User: I have a nanobody designed against the XRE-family helix-turn-helix domain of a DNA-binding transcriptional regulator from the Terrabacteria group.

Target sequence: MNNSLRAIRKSKGVTQAFISRELGYSYPSGYANIEMGRVKLSLHNAMKIAEILNVDVEDIFFDDELHTKGKKNNSA

Starting nanobody: QLQLVESGGGLVQAGGSMRLSCAASGSISNGVYGWHRQAPGKQRELVAAIFRDETDYDDSVKGRFTISRDNTKNTVYLQMNSLKVEDTAVYYCARIHFPPSRYDYWGQGTQVTVSS

Computed backbone of the complex, before any changes:
Amino acid sequence: MNNSLRAIRKSKGVTQAFISRELGYSYPSGYANIEMGRVKLSLHNAMKIAEILNVDVEDIFFDDELHTKGKKNNSA
Amino acid sequence: QLQLVESGGGLVQAGGSMRLSCAASGSISNGVYGWHRQAPGKQRELVAAIFRDETDYDDSVKGRFTISRDNTKNTVYLQMNSLKVEDTAVYYCARIHFPPSRYDYWGQGTQVTVSS
Repeated sequence: MNNSLRAIRKSKGVTQAFISRELGYSYPSGYANIEMGRVKLSLHNAMKIAEILNVDVEDIFFDDELHTKGKKNNSA
Repeated sequence: QLQLVESGGGLVQAGGSMRLSCAASGSISNGVYGWHRQAPGKQRELVAAIFRDETDYDDSVKGRFTISRDNTKNTVYLQMNSLKVEDTAVYYCARIHFPPSRYDYWGQGTQVTVSS
């Protein structure tokens, strides 16, 4: 369910397996579970993924802002 | 252009506490902010980072340091408890960009000295 992350990764031509290895996972499913929303994207991993994909962290968290926006002063 | 100014450092005895402040000249509601430190003869290392409500810490400071922010004051804080001599370093606040060569906001830093 991390649609922004999936779109960014695909636009850069980067495989899930590559990112998974760069994050230190033994199998592609490590990253794949993050992209599918089965595992929460931590700030630690978000910063590593942003470096790998050469984008800002906030571009990766775009869809995830909804869980914090509903509780913050940033709500309209 | 955004400016970041660190303050709050000084001399403290081991086991003590200290709070560092990072005052920004503009909004900090977006972007990743972090505290880095550089001890004599060592490379600068990321100690803590914050993006909105998400935080990340180096293992050496987990449970002792807390990063926080106040968007109404445009200020990032680092609360340091249970200080150890090995925490002695110059502490820098920065906005973290990717790629890292795009950081904009390193100041002169603030010295933290922990005496035994």

How does it sit on the target?

Advisor: It rests mainly on helices, using CDR2 and CDR3. In CDR2, Phe51 lies against target Leu43, Val57, Glu58 and Phe61, and Ala49 meets target Met47. Binder Asp56 hydrogen-bonds to target His44, while Arg52 and Glu54 form salt bridges with target Glu65 and Lys40, respectively. In CDR3, Phe98 covers target Met47, Ala50, Glu51 and Val57, and Pro99 touches target Asn54. CDR1 sets Val32 against target Val57.

Numbering is sequential along each chain, rather than by an antibody scheme. All structures and outcomes here are computed predictions, untested by experiment.

User: Take that design as the baseline. What happens on changing binder arginine 52 to histidine?

Advisor: The mutant ranks about the same, so the baseline stays. Arg52 pairs with target Glu65, whereas the shorter, mostly neutral histidine leans on target Phe62. The ring contact may make up for the lost salt bridge.

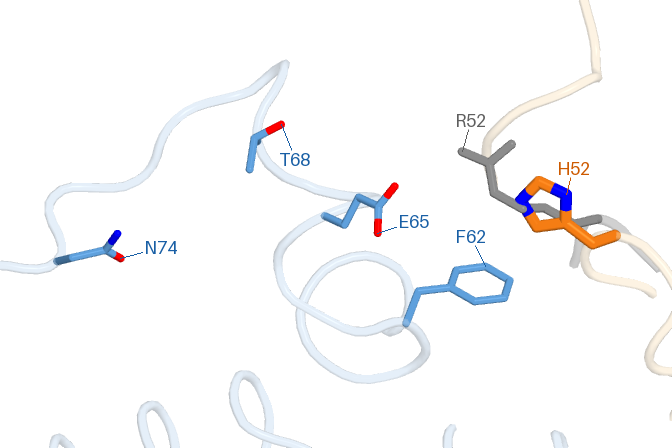
Arginine 52 to histidine, with the old side chain gray, the new one orange, and target Phe62, Glu65, Thr68 and Asn74 blue. Only one of the repeated predictions is pictured each time, with dashes for its possible hydrogen bonds; some don't hold up in repeat predictions, and the text doesn't count them.

User: What about aspartate 53 to proline with threonine 55 to isoleucine?

Advisor: This pair is predicted to impair binding. Asp53 has no lasting target contact, and Thr55 only grazes target Leu43. The mutant cannot be placed reliably on the target, so contacts offer no explanation, though proline might distort CDR2.

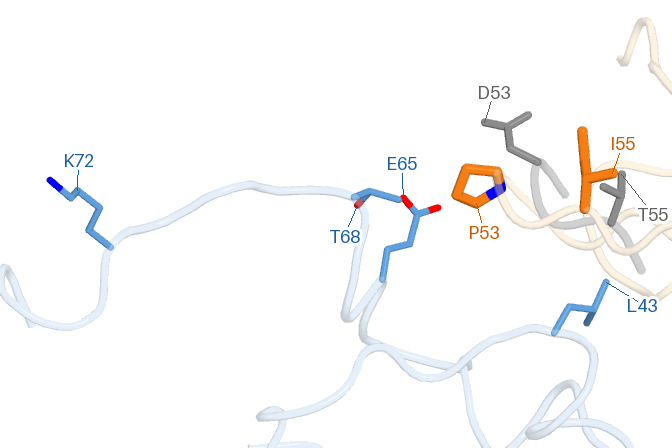
Aspartate 53 to proline and threonine 55 to isoleucine, with target Leu43, Glu65, Thr68 and Lys72.

User: And asparagine 30 to aspartate with aspartate 53 to lysine?

Advisor: Predicted binding is essentially unchanged, and neither edit is kept. Asn30 brushes target Glu58, and Asp30 puts a like charge near it. Position 53 stays unengaged. Any repulsion seems small or offset.

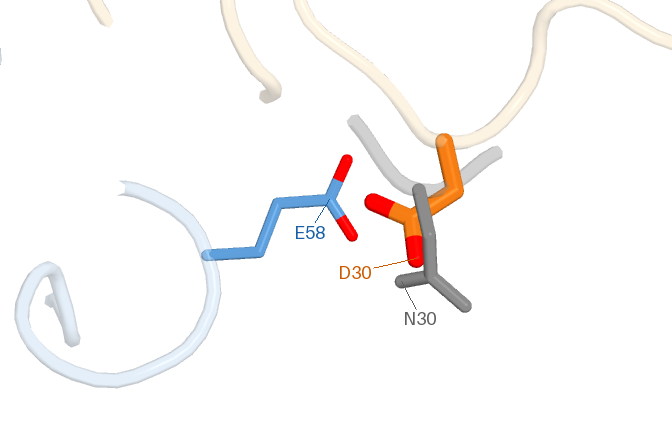
Asparagine 30 to aspartate, beside target Glu58.

User: How does alanine 49 to isoleucine fare with arginine 52 to histidine?

Advisor: It underperforms in silico. In the baseline, Ala49 touches target Met47 and Arg52 pairs with target Glu65, but the mutant has no dependable pose to compare. Since His52 alone is neutral, suspicion falls on Ile49, which may be too bulky here.

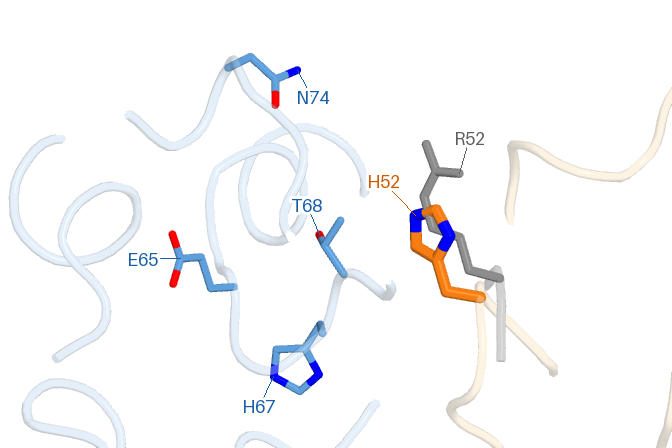
Arginine 52 to histidine, with target Glu65, His67, Thr68 and Asn74.

User: What does arginine 95 to asparagine do?

Advisor: The ranking hardly moves, and Arg95 stays. It only skims target Glu58 in this baseline, so little appears to be lost when the shorter asparagine makes no regular contact.

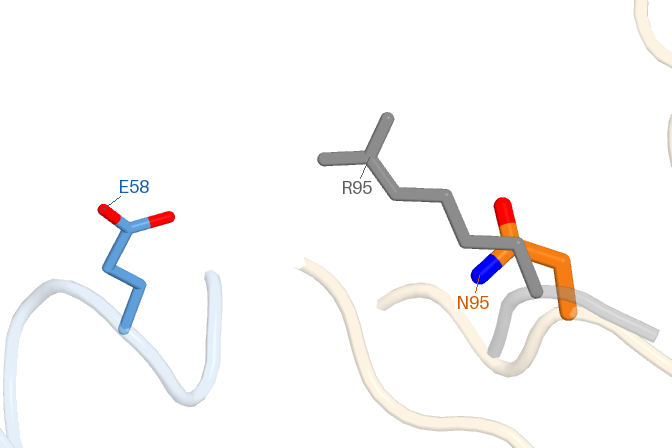
Arginine 95 to asparagine, with target Glu58.

User: And proline 100 to lysine?

Advisor: This edit is predicted to improve binding and joins the baseline. Pro100 has no consistent partner, while Lys100 makes a hydrogen bond involving backbone with target Glu51. Replacing proline frees an amide and loosens the loop, which may matter more than the added charge.

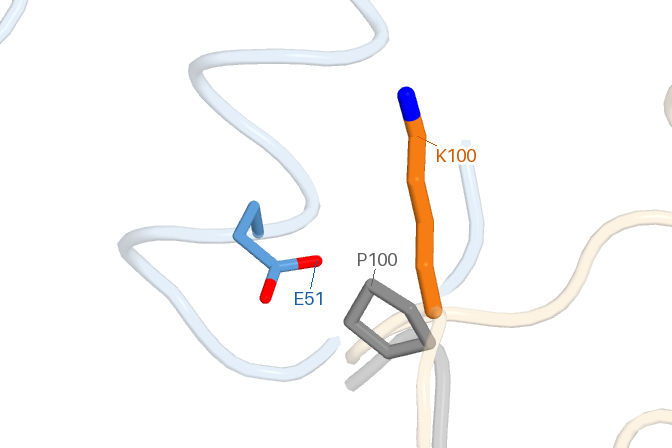
Proline 100 to lysine, with target Glu51.

User: What about histidine 97 to phenylalanine?

Advisor: The mutant ranks lower. In this baseline His97 hydrogen-bonds to target Asp56, which a phenyl ring cannot do, and Phe97 finds no stable partner. The interface also shifts. Phe98 gains a main-chain hydrogen bond with target Val57 and Pro99 meets target Val55, but Val32 and Phe51 lose target Val57, and Phe98 leaves target Ala50. The losses seem to outweigh the gains.

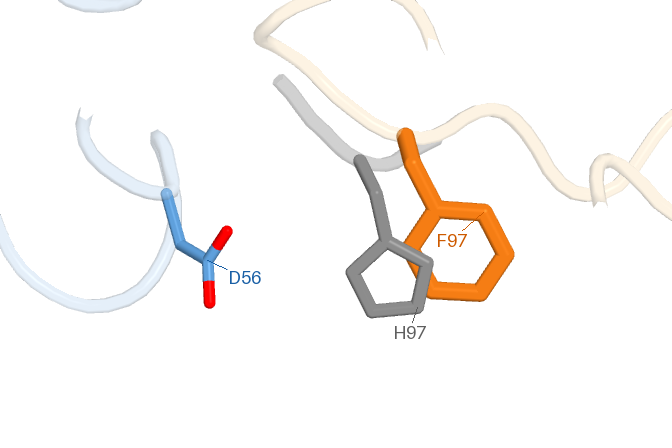
Histidine 97 to phenylalanine, with target Asp56.

User: What follows from changing the binder's aspartate 56 to tryptophan?

Advisor: That mutant is predicted to bind more weakly. Both side chains lie against target Leu43, His44 and Met47, but only aspartate hydrogen-bonds to that histidine. The large ring reaches no new partner, suggesting that the polar bond is worth more here than bulk.

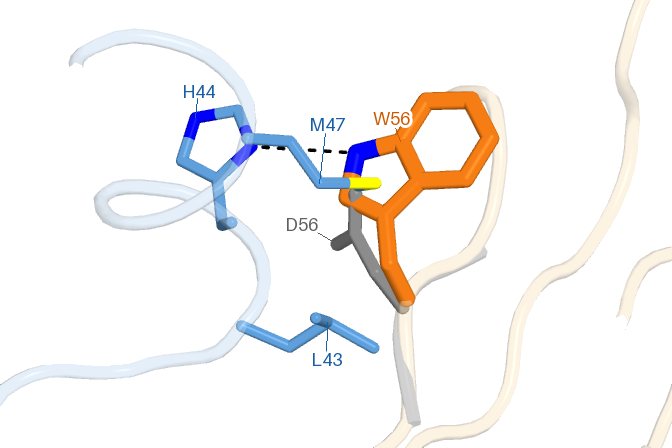
Binder aspartate 56 to tryptophan, with target Leu43, His44 and Met47.

User: And proline 99 to serine?

Advisor: It outperforms the baseline in silico and is carried forward. Pro99 simply rests on target Asn54. Ser99 lies against target Val55, bonds with it backbone to backbone, and adds a backbone hydrogen bond with target Asp56. Lys100 meanwhile trades its bond with target Glu51 for a backbone bond and packing with target Asn54. Serine has the amide hydrogen and flexibility that proline lacks, which probably lets CDR3 line up along this target loop.

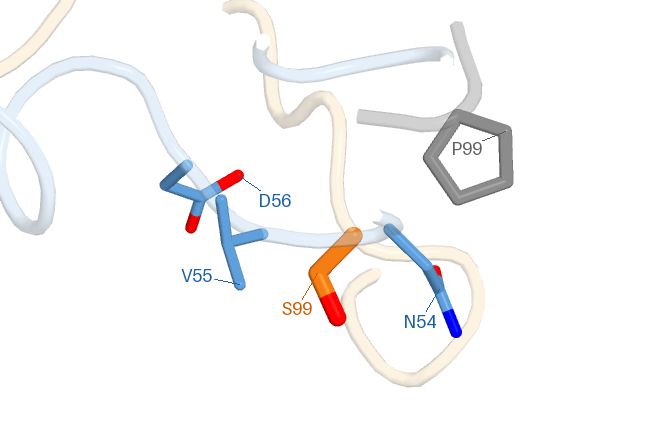
Proline 99 to serine, with the old binder laid onto the new pose beside target Asn54, Val55 and Asp56.

User: What about glutamate 54 to leucine together with histidine 97 to phenylalanine?

Advisor: The pair is predicted to boost binding, and both edits enter the baseline. Leu54 gives up the salt bridge with target Lys40, keeps target Leu43 and adds target Phe61, a plausible fit for a hydrophobic side chain. Phe97 loses histidine's hydrogen bond to target Asp56 but still lies against it.

Phe97 alone ranks lower in the Pro99 background, which makes Leu54 tempting to credit. Ser99 has since changed the loop's contacts, however, so the two contributions cannot be separated.

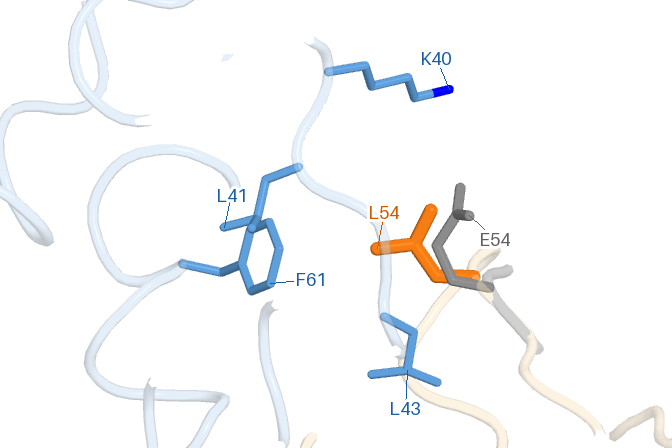
Glutamate 54 to leucine, with target Lys40, Leu41, Leu43 and Phe61.

User: How does arginine 95 to tyrosine fare?

Advisor: It is predicted to diminish binding. Arg95 now forms a salt bridge with target Glu58, which neutral tyrosine scarcely reaches. Binder Leu46 gains contact with target Met47 and binder Arg102 pairs with target Asp56, apparently without compensating. The earlier tolerance of asparagine may reflect a baseline with no bridge to lose.

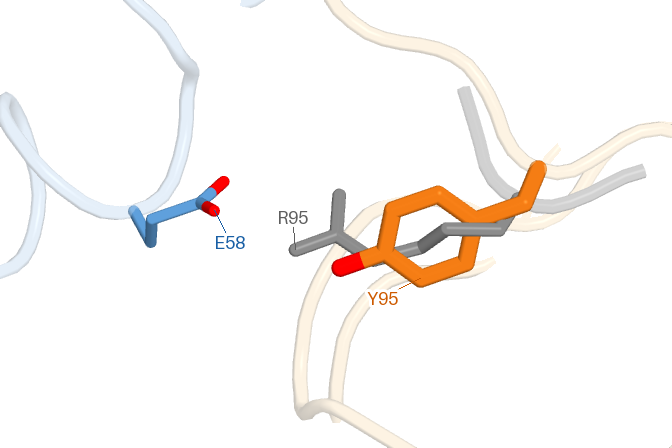
Arginine 95 to tyrosine, with target Glu58.

User: And valine 32 to serine with serine 99 to proline?

Advisor: This mutant ranks far lower. Val32 sits against target Val57, whereas Ser32 only grazes that residue and target Glu58. Pro99 returns to target Asn54, giving up the backbone bonds with target Val55 and Asp56. Phe97 loses target Asp56, and Lys100 loses target Asn54. New salt bridges, from Lys100 to target Glu51 and Arg102 to target Asp56, seem a poor substitute. Either edit could contribute to the drop.

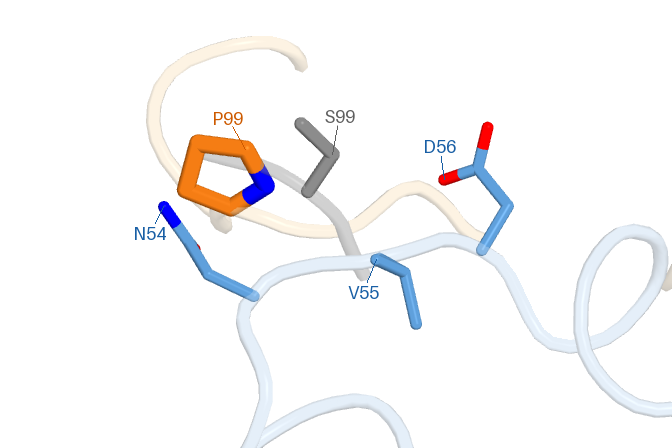
Serine 99 to proline, with target Asn54, Val55 and Asp56.

User: What about glycine 31 to isoleucine with threonine 55 to arginine?

Advisor: Together they are predicted to impair binding severely. Gly31's faint touch on target Glu58 disappears, and position 55 brushes target Leu43 either way. Such small contact changes do not explain the result. Glycine may permit a CDR1 shape that isoleucine resists, but neither edit is isolated.

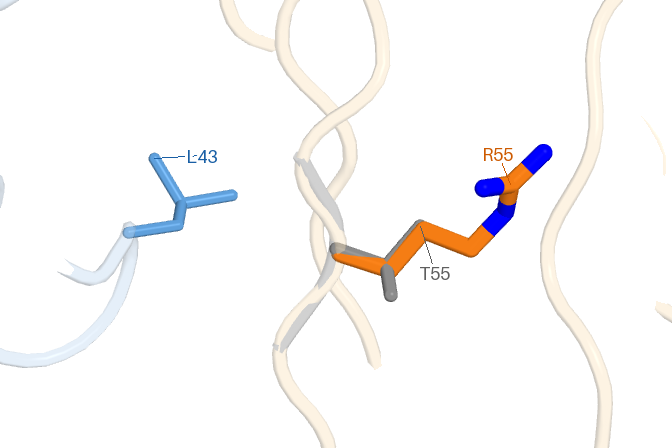
Threonine 55 to arginine, with target Leu43.

User: What does phenylalanine 98 to isoleucine do?

Advisor: The mutant underperforms in silico. Phe98 spans target Met47, Ala50 and Val57, while Ile98 touches target Ala50 and Glu51. The backbone bond with target Asp56 survives, but the binder's own Asp56 loses target Met47. The broad ring probably covers this hydrophobic patch in a way the smaller, branched chain cannot.

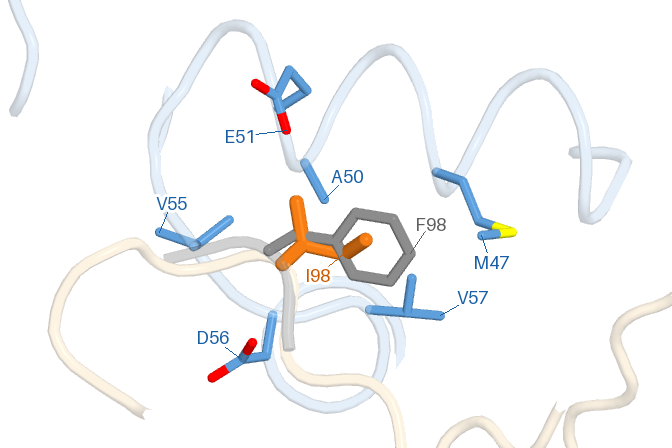
Phenylalanine 98 to isoleucine, with target Met47, Ala50, Glu51, Val55, Asp56 and Val57.

User: And lysine 100 to asparagine?

Advisor: It ranks about level with the baseline, which keeps Lys100. Both residues make the backbone hydrogen bond with target Asn54, and asparagine replaces lysine's packing there with a further hydrogen bond. Positive charge therefore looks dispensable at this position.

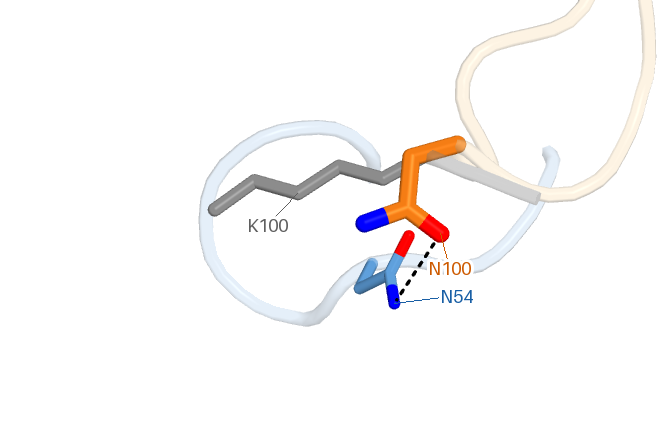
Lysine 100 to asparagine, with target Asn54.

User: What about valine 32 to isoleucine with serine 99 to arginine?

Advisor: The mutant is predicted to bind more weakly. Position 32 moves from target Val57 to target Leu43 and Met47. Arg99 still touches target Val55 and keeps the backbone bond with target Asp56, adding salt bridges to target Asp56 and Asp59. The main-chain pairing with target Val55 is gone, though. That loss, the shift at position 32, or both may outweigh the new charge pairs.

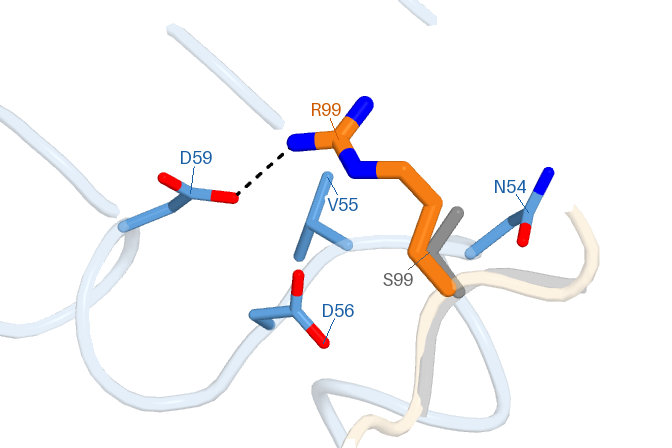
Serine 99 to arginine, with target Asn54, Val55, Asp56 and Asp59.

User: And phenylalanine 51 to valine with arginine 52 to threonine?

Advisor: The pair is predicted to diminish binding sharply. Val51 keeps target Leu43 and Phe61 but no longer reaches target Val57 or Glu58. Thr52 exchanges the salt bridge with target Glu65 for contact with target Phe62. His52 makes a similar exchange harmlessly in the starting design, so the missing ring is the likelier cause, though the edits may compound each other.

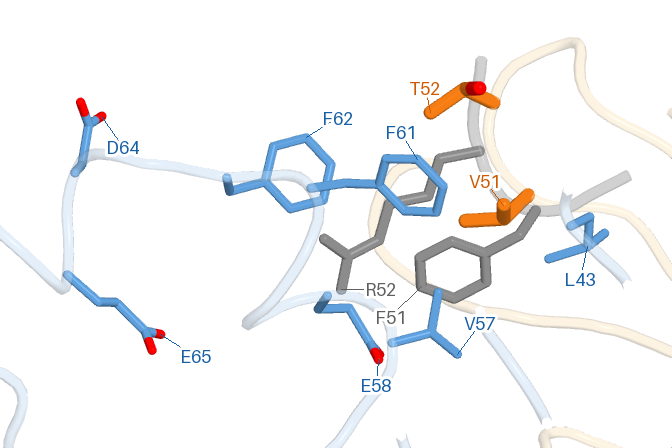
Phenylalanine 51 to valine and arginine 52 to threonine, with target Leu43, Val57, Glu58, Phe61, Phe62, Asp64 and Glu65.

User: How does phenylalanine 51 to isoleucine fare?

Advisor: It ranks lower. Ile51 holds on to target Leu43, Val57 and Glu58 but loses target Phe61. Hydrophobicity alone seems insufficient, since neither isoleucine nor valine spans the whole surface that the aromatic ring covers.

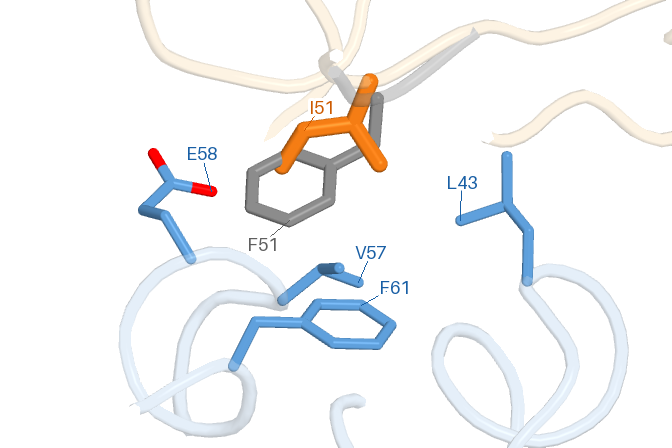
Phenylalanine 51 to isoleucine, with target Leu43, Val57, Glu58 and Phe61.

User: Which design comes out best overall?

Advisor: The baseline carrying proline 100 to lysine, proline 99 to serine, glutamate 54 to leucine and histidine 97 to phenylalanine. It ranks far higher than the start, and its interface is predicted with confidence.

Final nanobody: QLQLVESGGGLVQAGGSMRLSCAASGSISNGVYGWHRQAPGKQRELVAAIFRDLTDYDDSVKGRFTISRDNTKNTVYLQMNSLKVEDTAVYYCARIFFSKSRYDYWGQGTQVTVSS

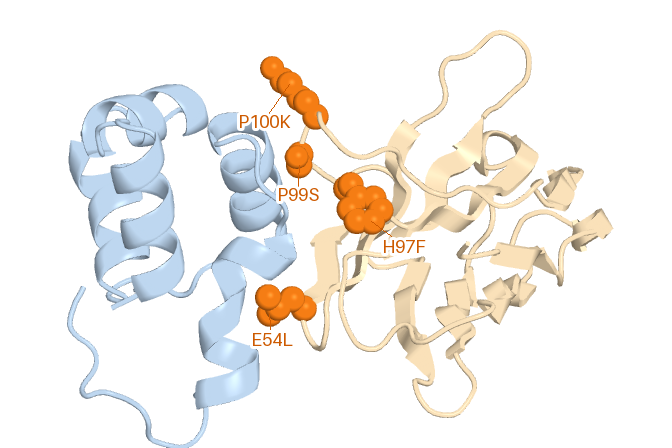
The whole final complex, with the target pale blue, the binder pale orange and side chains that differ from the start as orange spheres.

User: So what does this target want from a binder?

Advisor: The predictions favor hydrophobic cover over target Leu43, Met47, Ala50, Val57 and Phe61. Aromatic rings at binder positions 51 and 98 appear central, supported by Val32, Leu54 and a small residue at 49.

They also favor a CDR3 that makes backbone hydrogen bonds along the target loop from Asn54 to Asp56, with serine at 99 and lysine or asparagine at 100. Among polar side chains, they favor binder Asp56 against target His44 and Arg95 against target Glu58, while Arg52's bridge to target Glu65 looks more replaceable. Phe97 is supported only alongside Leu54 and Ser99.

The predictions argue against proline at 99 or 100, smaller branched residues at 51 or 98, and exchanging the polar bonds at 56 or 95 for aromatic bulk. Edits at 31, 32, 49 and 55 also call for caution, although that evidence comes only from paired changes.